# Side-chain changes in a nanobody against a fungal cupin domain

The surface covered by the nanobody combines a stretch of strands and their connecting turn with a proline-rich loop and the C-terminal tail. It belongs to an (S)-ureidoglycine aminohydrolase cupin domain-containing protein from Sordariomycetes.

Target sequence: MVFETRPRSDVFKVDATPGVPHVWYTEIFGSPATDSIKNPLTAAYLRIDKGPPVSPPVYAFDEAGIVIEGEVNFTDEAGNFATLYKGDTFLIRRGSKMIVSSNRHGVIFKCETQFMGQEIEVKVLGKSNL

Starting nanobody: QVQLQESGGGLVQPGGSLRLSCAASGFTDSIHIMRWYRQAPGEEREFVAFIDVKFDITNYADSVKGRFTISRDNGKNTLYLQMNSLKPEDTAVYFCVAVTTSSEQSWGQGTQVTVSS

A model of the two together, with the target as the first chain:
């Protein structure tokens, strides 16, 4: 087929992120790491419940997305802050270091300019610095 | 709605220390993030440090890491910047900034720091 679909109900049947029990990350579809292409794309869902802020590694790719449920807080390295609600969109450029949280519950659909299957170690923040 | 007043600036020799304070008043319960910025003459404002008031998450500009420490009084509306190992390049007006949960910013009037022999 020249296109792919995934039912929403199947996407959240995953274990929480190891060491981060309030965050779920599910790759939906995208460019397999075995392909030799210049412009990879990976679509994913992220769910984050109320809890301590988390920080992914410095972004090695660009990411654009939309909040599809609830609310998500973003904070950057300089303390710029926004809360995004259902329907709000975002762009995070490569080289960014981000802090992500929710006051309640949030679900993001996002596209990343990278291949599928990349392990991403997310750090739980609290008493630690960036 | 949030008012900020900086203090603690002054003249100090290279290698010296200063502690800046920022007192917040008004609608202080809405404050989510507090920051220090600085501006040298003829230059754009430069980020120095921030602190998240709920989780005490901090970050610093690379130029001040290991020399400056941002902190807050628990349960109080006072922000601090401990500045150690000061260099002539740290000479600037230092501004306190409060960012509310609705992303509105309030700026203090600034306090002058001068590092000179």
């Amino acid at each position: 087929m020249v296109f792919e679909t995934r039912p929403r109900s199947d996407v959240f049947k995953v274990d929480a992120t190891p060491g981060v029990p309030h965050v779920w990350y599910t790759e939906i579809f995208g460019s397999p790491a075995t392909d030799s292409i210049k412009n990879p794309l990976t679509a994913a869902y992220l769910r984050i419940d109320k809890g301590p802020p988390v920080s992914p590694p410095v972004y090695a790719f660009d990411e654009a997305g939309i909040v599809i449920e609830g609310e998500v807080n973003f904070t950057d390295e300089a303390g710029n802050f926004a809360t995004l609600y259902k329907g709000d969109t975002f762009l995070i450029r490569r080289g960014s270091k981000m802090i992500v949280s929710s006051n309640r519950h949030g679900v993001i659909f996002k596209c990343e300019t990278q291949f599928m299957g990349q392990e991403i170690e997310v750090k739980v923040l609290g008493k630690s610095n960036l | 709605q949030v008012q900020l007043q900086e203090s603690g600036g002054g003249l100090v020799q290279p290698g010296g220390s200063l502690r800046l304070s920022c007192a917040a008043s008004g609608f202080t319960d809405s404050i989510h993030i507090m920051r220090w910025y600085r501006q040298a003459p003829g230059e754009e404002r430069e980020f120095v440090a921030f602190i998240d008031v709920k989780f005490d998450i901090t970050n610093y500009a690379d130029s001040v890491k290991g020399r400056f420490t941002i902190s807050r009084d628990n349960g109080k509306n006072t922000l601090y910047l401990q500045m150690n190992s000061l260099k002539p390049e740290d000479t600037a007006v230092y501004f306190c900034v409060a960012v509310t949960t609705s992303s509105e910013q309030s700026w203090g009037q600034g306090t002058q720091v001068t590092v000179s022999s």

All structures and binding outcomes here are computer predictions, not measurements. Residues are numbered sequentially along each chain, without an antibody numbering scheme. Each variant is compared with the parent sequence, the best design up to that point.

## F55W

F55W, in CDR2, ranks better and becomes the parent sequence. The phenylalanine lies against target P52 and P53, and tryptophan extends this contact to G51. Proline rings and glycine backbone suit flat aromatic faces, so the broader indole probably covers the loop more fully.

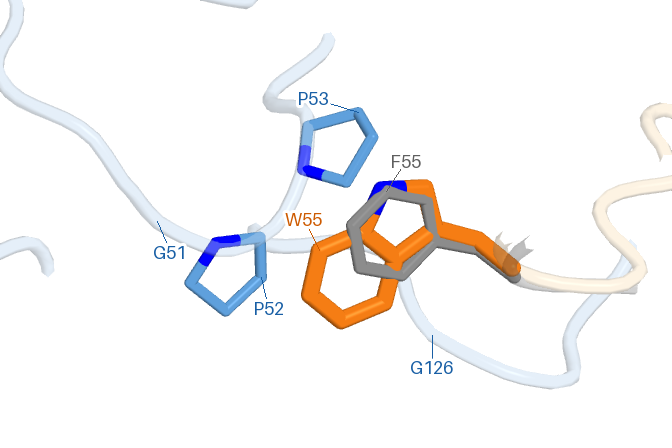
F55W beside target G51, P52 and P53, with the old side chain gray, the new one orange and target residues blue. The close-ups each come from a single predicted structure, whose polar contacts are dashed; the text counts only contacts that most of the models share.

## N59V

The predicted effect of N59V, also in CDR2, is strongly negative. N59 hydrogen-bonds to the backbone of target E77 and rests against L130, whereas the variant has no reliable binding pose. Valine cannot form that side-chain bond, which may explain the loss.

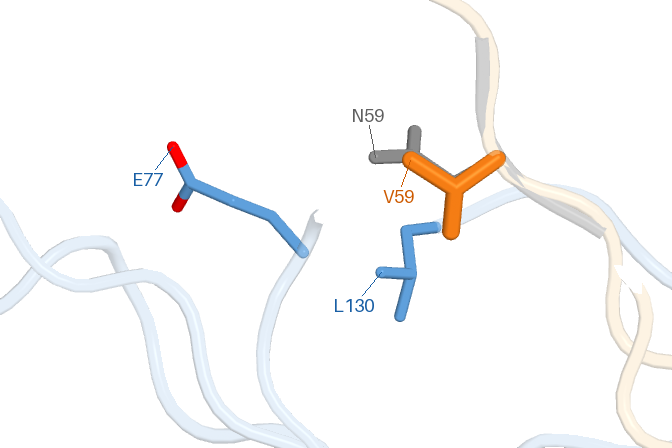
N59V overlaid on the parent's pose, near target E77 and L130.

## I33Y

With I33Y in CDR1, the nanobody ranks far worse. In the parent sequence I33 sits against target G79. The variant cannot be placed with confidence, perhaps because a site so close to the target backbone has no room for a ring.

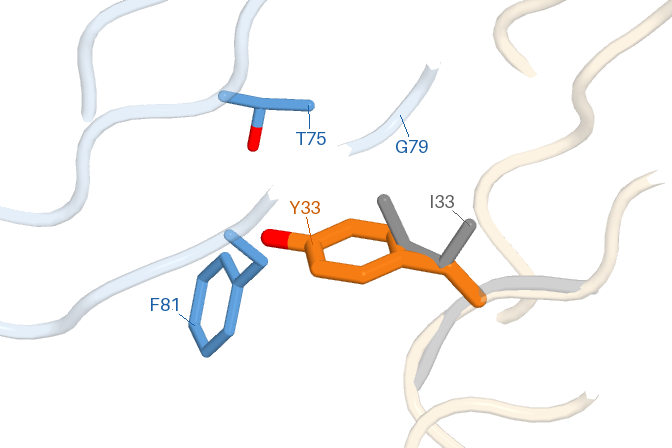
I33Y overlaid on the parent's pose, with target T75, G79 and F81.

## I33P/D56W

I33P/D56W is predicted to bind much worse, with no dependable pose. Proline could distort CDR1 beside target G79, while tryptophan could crowd target G126, K127 and S128, which D56 in CDR2 only grazes. Either change might be responsible.

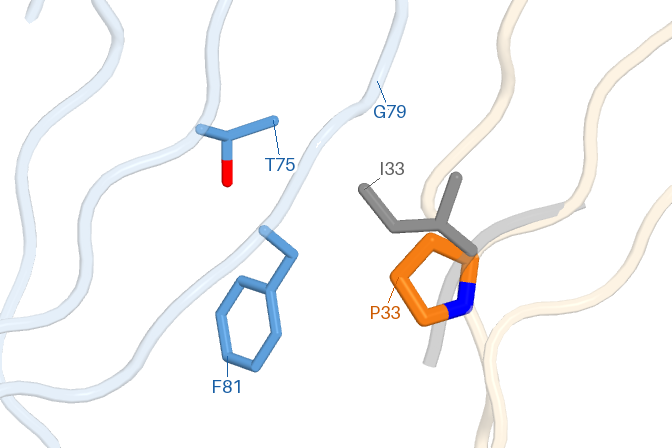
I33P overlaid on the parent's pose, near target G79 and F81.

## T101N

T101N, in CDR3, leaves the ranking essentially unchanged and is not retained. Threonine brushes target F81, and asparagine brushes F81 and T83. Exchanging small polar residues at the rim seems to matter little.

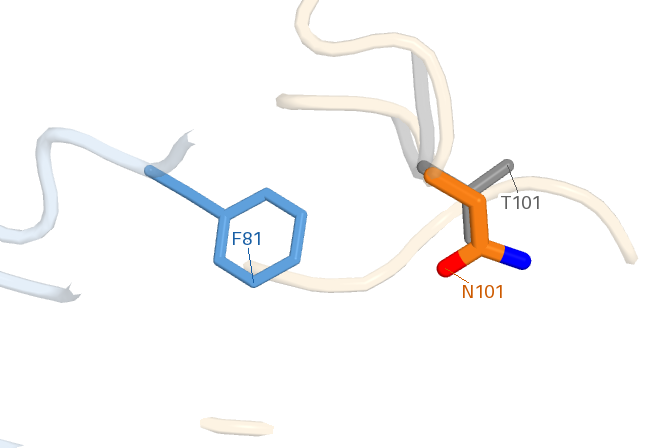
T101N next to target F81.

## R35W/S103W

R35W/S103W ranks far worse and yields no credible complex. R35 in CDR1 lies against target G79 and hydrogen-bonds to N80 and the A78 backbone, while S103 in CDR3 bonds to the F81 backbone. Bulky indoles plausibly disrupt these closely spaced polar contacts, although their separate effects are unknown.

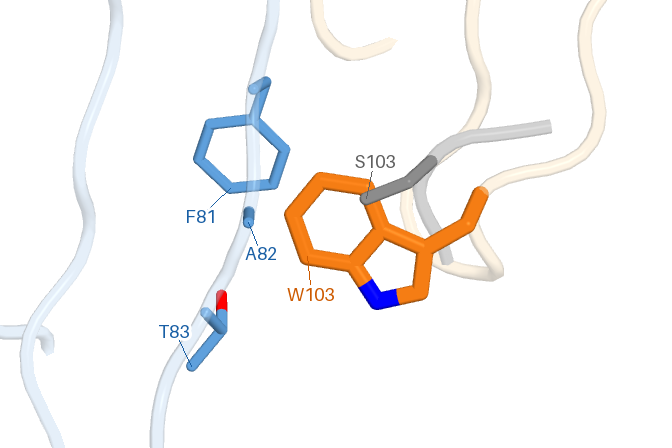
S103W overlaid on the parent's pose, beside target F81, A82 and T83.

## K54E/W55G

For the CDR2 pair K54E/W55G, the predicted effect is large and negative. K54 makes only glancing contact with target N103, whereas W55 covers G51, P52 and P53. Removing the ring is the likelier reason that no convincing pose emerges, but the charge reversal may contribute.

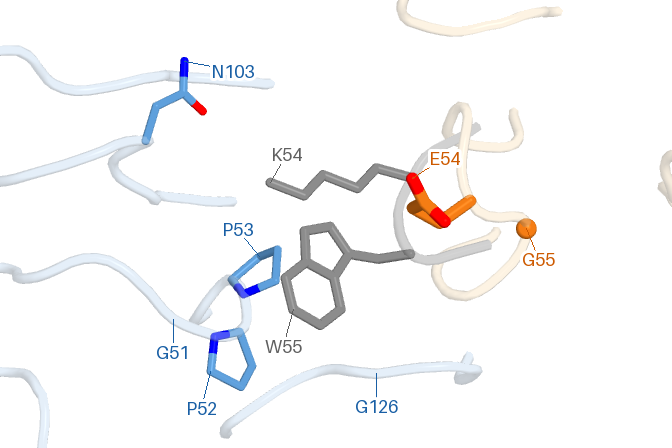
K54E/W55G overlaid on the parent's pose, with target G51, P52, P53 and N103.

## N59H

N59H is predicted to bind far worse, and its placement is uncertain. Histidine can donate a hydrogen bond, but its ring may not reach the target E77 backbone at the right angle while fitting against L130. Together with N59V, this suggests that both the shape and the polarity of asparagine matter.

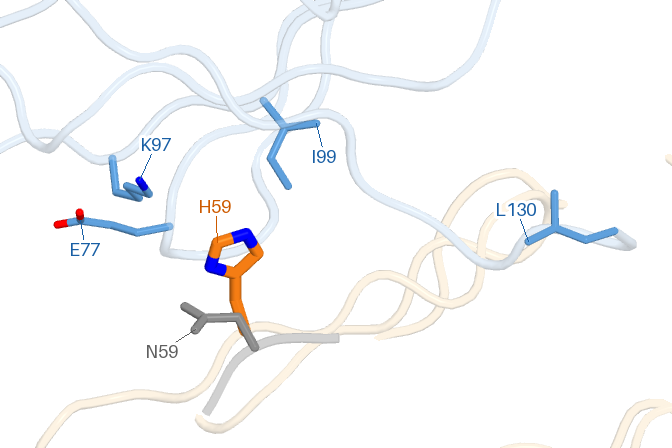
N59H among target E77, K97, I99 and L130.

## R35K/T58Y

R35K/T58Y ranks better and replaces the parent sequence. Lysine preserves the arginine's contacts with target A78, G79 and N80 and adds a hydrogen bond to the G79 backbone. In CDR2, Y58 gives up the threonine's bond to target N129 and instead packs against S128 and N129. Its backbone still pairs with L130 and now also with S128.

Elsewhere, binder I33 makes contact with target F81. A closer fit at either the turn or the tail could explain the gain, and neither change is tested alone.

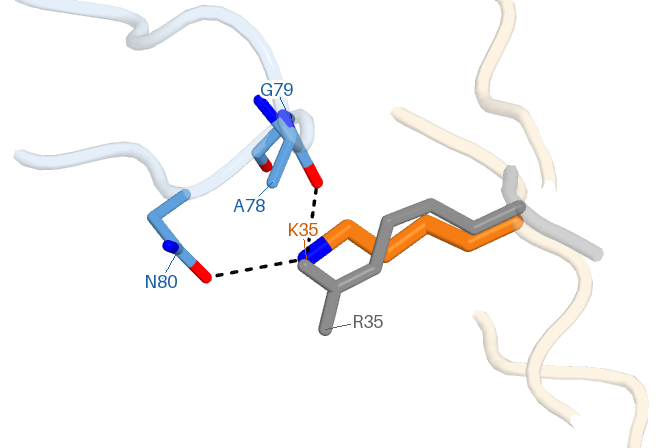
R35K at target A78, G79 and N80.

## D56I/S103W

The combination D56I/S103W ranks much worse, without a trustworthy pose. D56 now rests against target K127, where its negative charge may help, and isoleucine removes that charge. Tryptophan removes the serine hydroxyl near the target F81 backbone. S103W has now appeared in two poorly ranked pairs, which casts suspicion on it without isolating it.

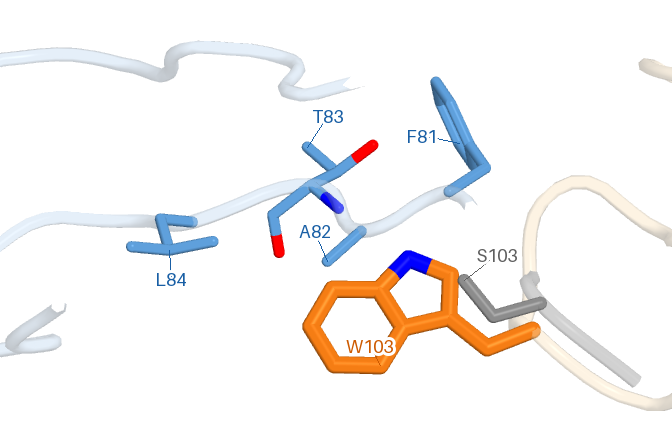
S103W beside target F81, A82, T83 and L84.

## K35T/I57R

Predicted binding is far worse with K35T/I57R, and no reliable arrangement is found. Threonine is probably too short to reproduce the lysine's bonds to target A78, G79 and N80. In CDR2, arginine brings a charge to where I57 meets the nonpolar target residues P53 and L125. Both changes could be costly.

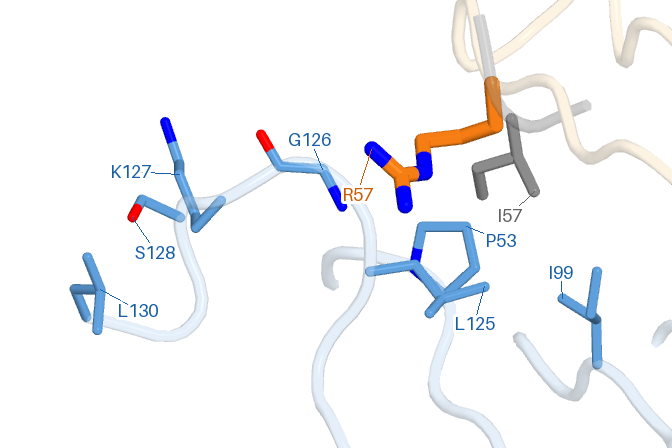
I57R with target P53, L125 and neighbouring residues.

## H32R

The predicted effect of H32R, in CDR1, is positive, and the change is carried forward. Both histidine and arginine lie against target F81, while binder D56 gains a backbone hydrogen bond with target S128. Arginine can interact favorably with aromatic rings, but the local contacts do not establish the cause.

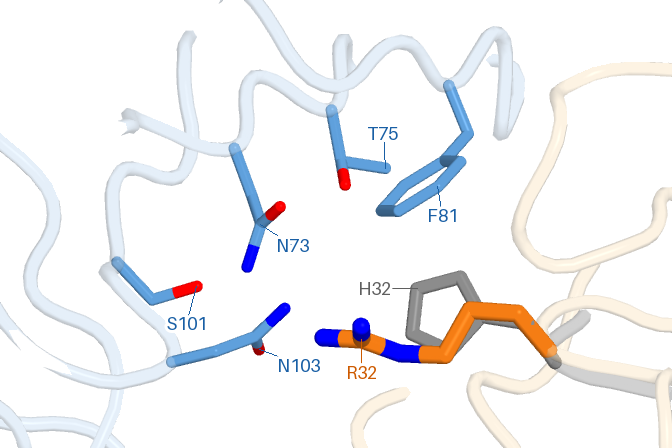
H32R with target F81 and nearby N73, T75, S101 and N103.

## I57V

I57V ranks about level with the parent sequence, which is kept. The shorter valine still touches target L125 but loses P53, suggesting that this proline contact is dispensable.

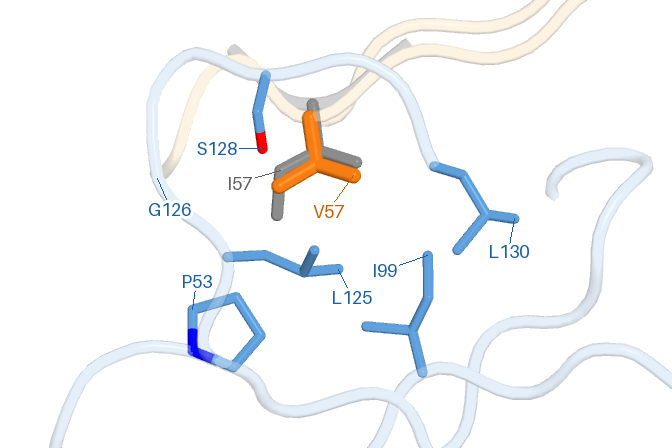
I57V near target P53, I99 and L125.

## I33K

I33K is predicted to bind much worse and has no well-defined pose. A long, charged side chain replaces one that fits against target G79 and F81. As with tyrosine, the result suggests a snug site suited to a compact hydrophobic residue.

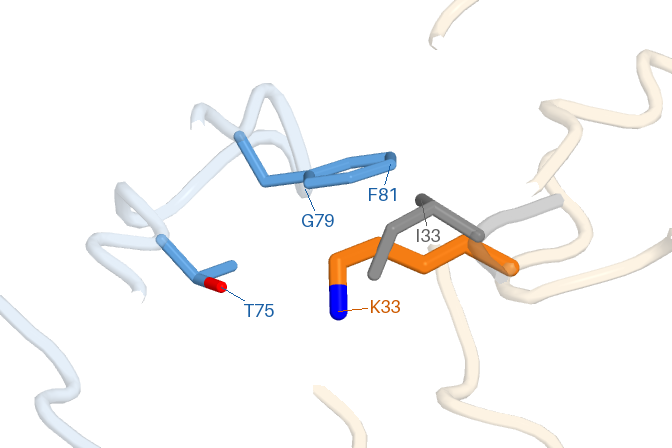
I33K facing target T75, G79 and F81.

## F50L/I57V

F50L/I57V ranks far worse, leaving no confident model of the complex. F50 in CDR2 spans target T75, E77, A78 and G79, a surface that leucine probably cannot cover as well. Because I57V alone is neutral, F50L is the likely cause, though the two losses of bulk may compound.

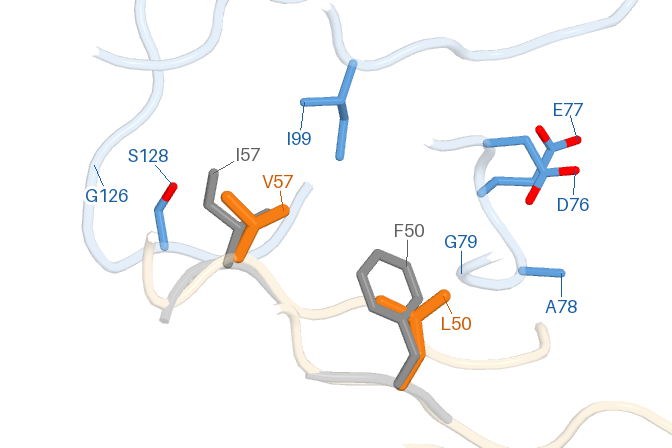
F50L/I57V overlaid on the parent's pose, with target E77, A78, G79 and I99.

## The resulting design and its interface

The best design carries H32R/R35K/F55W/T58Y. It ranks far better than the starting nanobody, and its interface is predicted with confidence.

Final sequence: QVQLQESGGGLVQPGGSLRLSCAASGFTDSIRIMKWYRQAPGEEREFVAFIDVKWDIYNYADSVKGRFTISRDNGKNTLYLQMNSLKPEDTAVYFCVAVTTSSEQSWGQGTQVTVSS

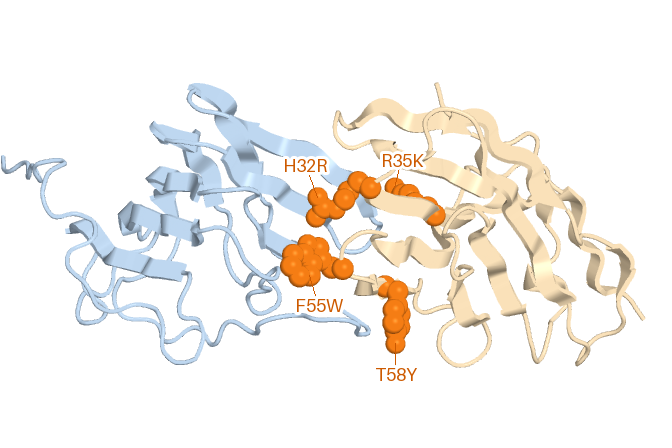
The final complex, with the target pale blue, the binder pale orange and side chains that differ from the start as orange spheres.

Around target T75 to F81, the predictions favor close packing combined with hydrogen bonds to exposed backbone. On the binder, this means an aromatic ring at 50, isoleucine at 33, arginine at 32, a long donor such as lysine at 35 and asparagine at 59. Framework F47 rests on target A78, and serine at 103 bonds to the F81 backbone.

At the proline-rich loop, the predictions favor tryptophan at binder position 55. Along the tail, they support isoleucine or valine at 57, with D56 and Y58 pairing with the target backbone, although the evidence for tyrosine is shared with R35K.

The clearest changes to avoid are tyrosine or lysine at 33 and valine or histidine at 59. Paired changes also argue, less directly, against shrinking 35 to threonine, removing the rings at 50 or 55, placing a charge at 57 or putting tryptophan at 103.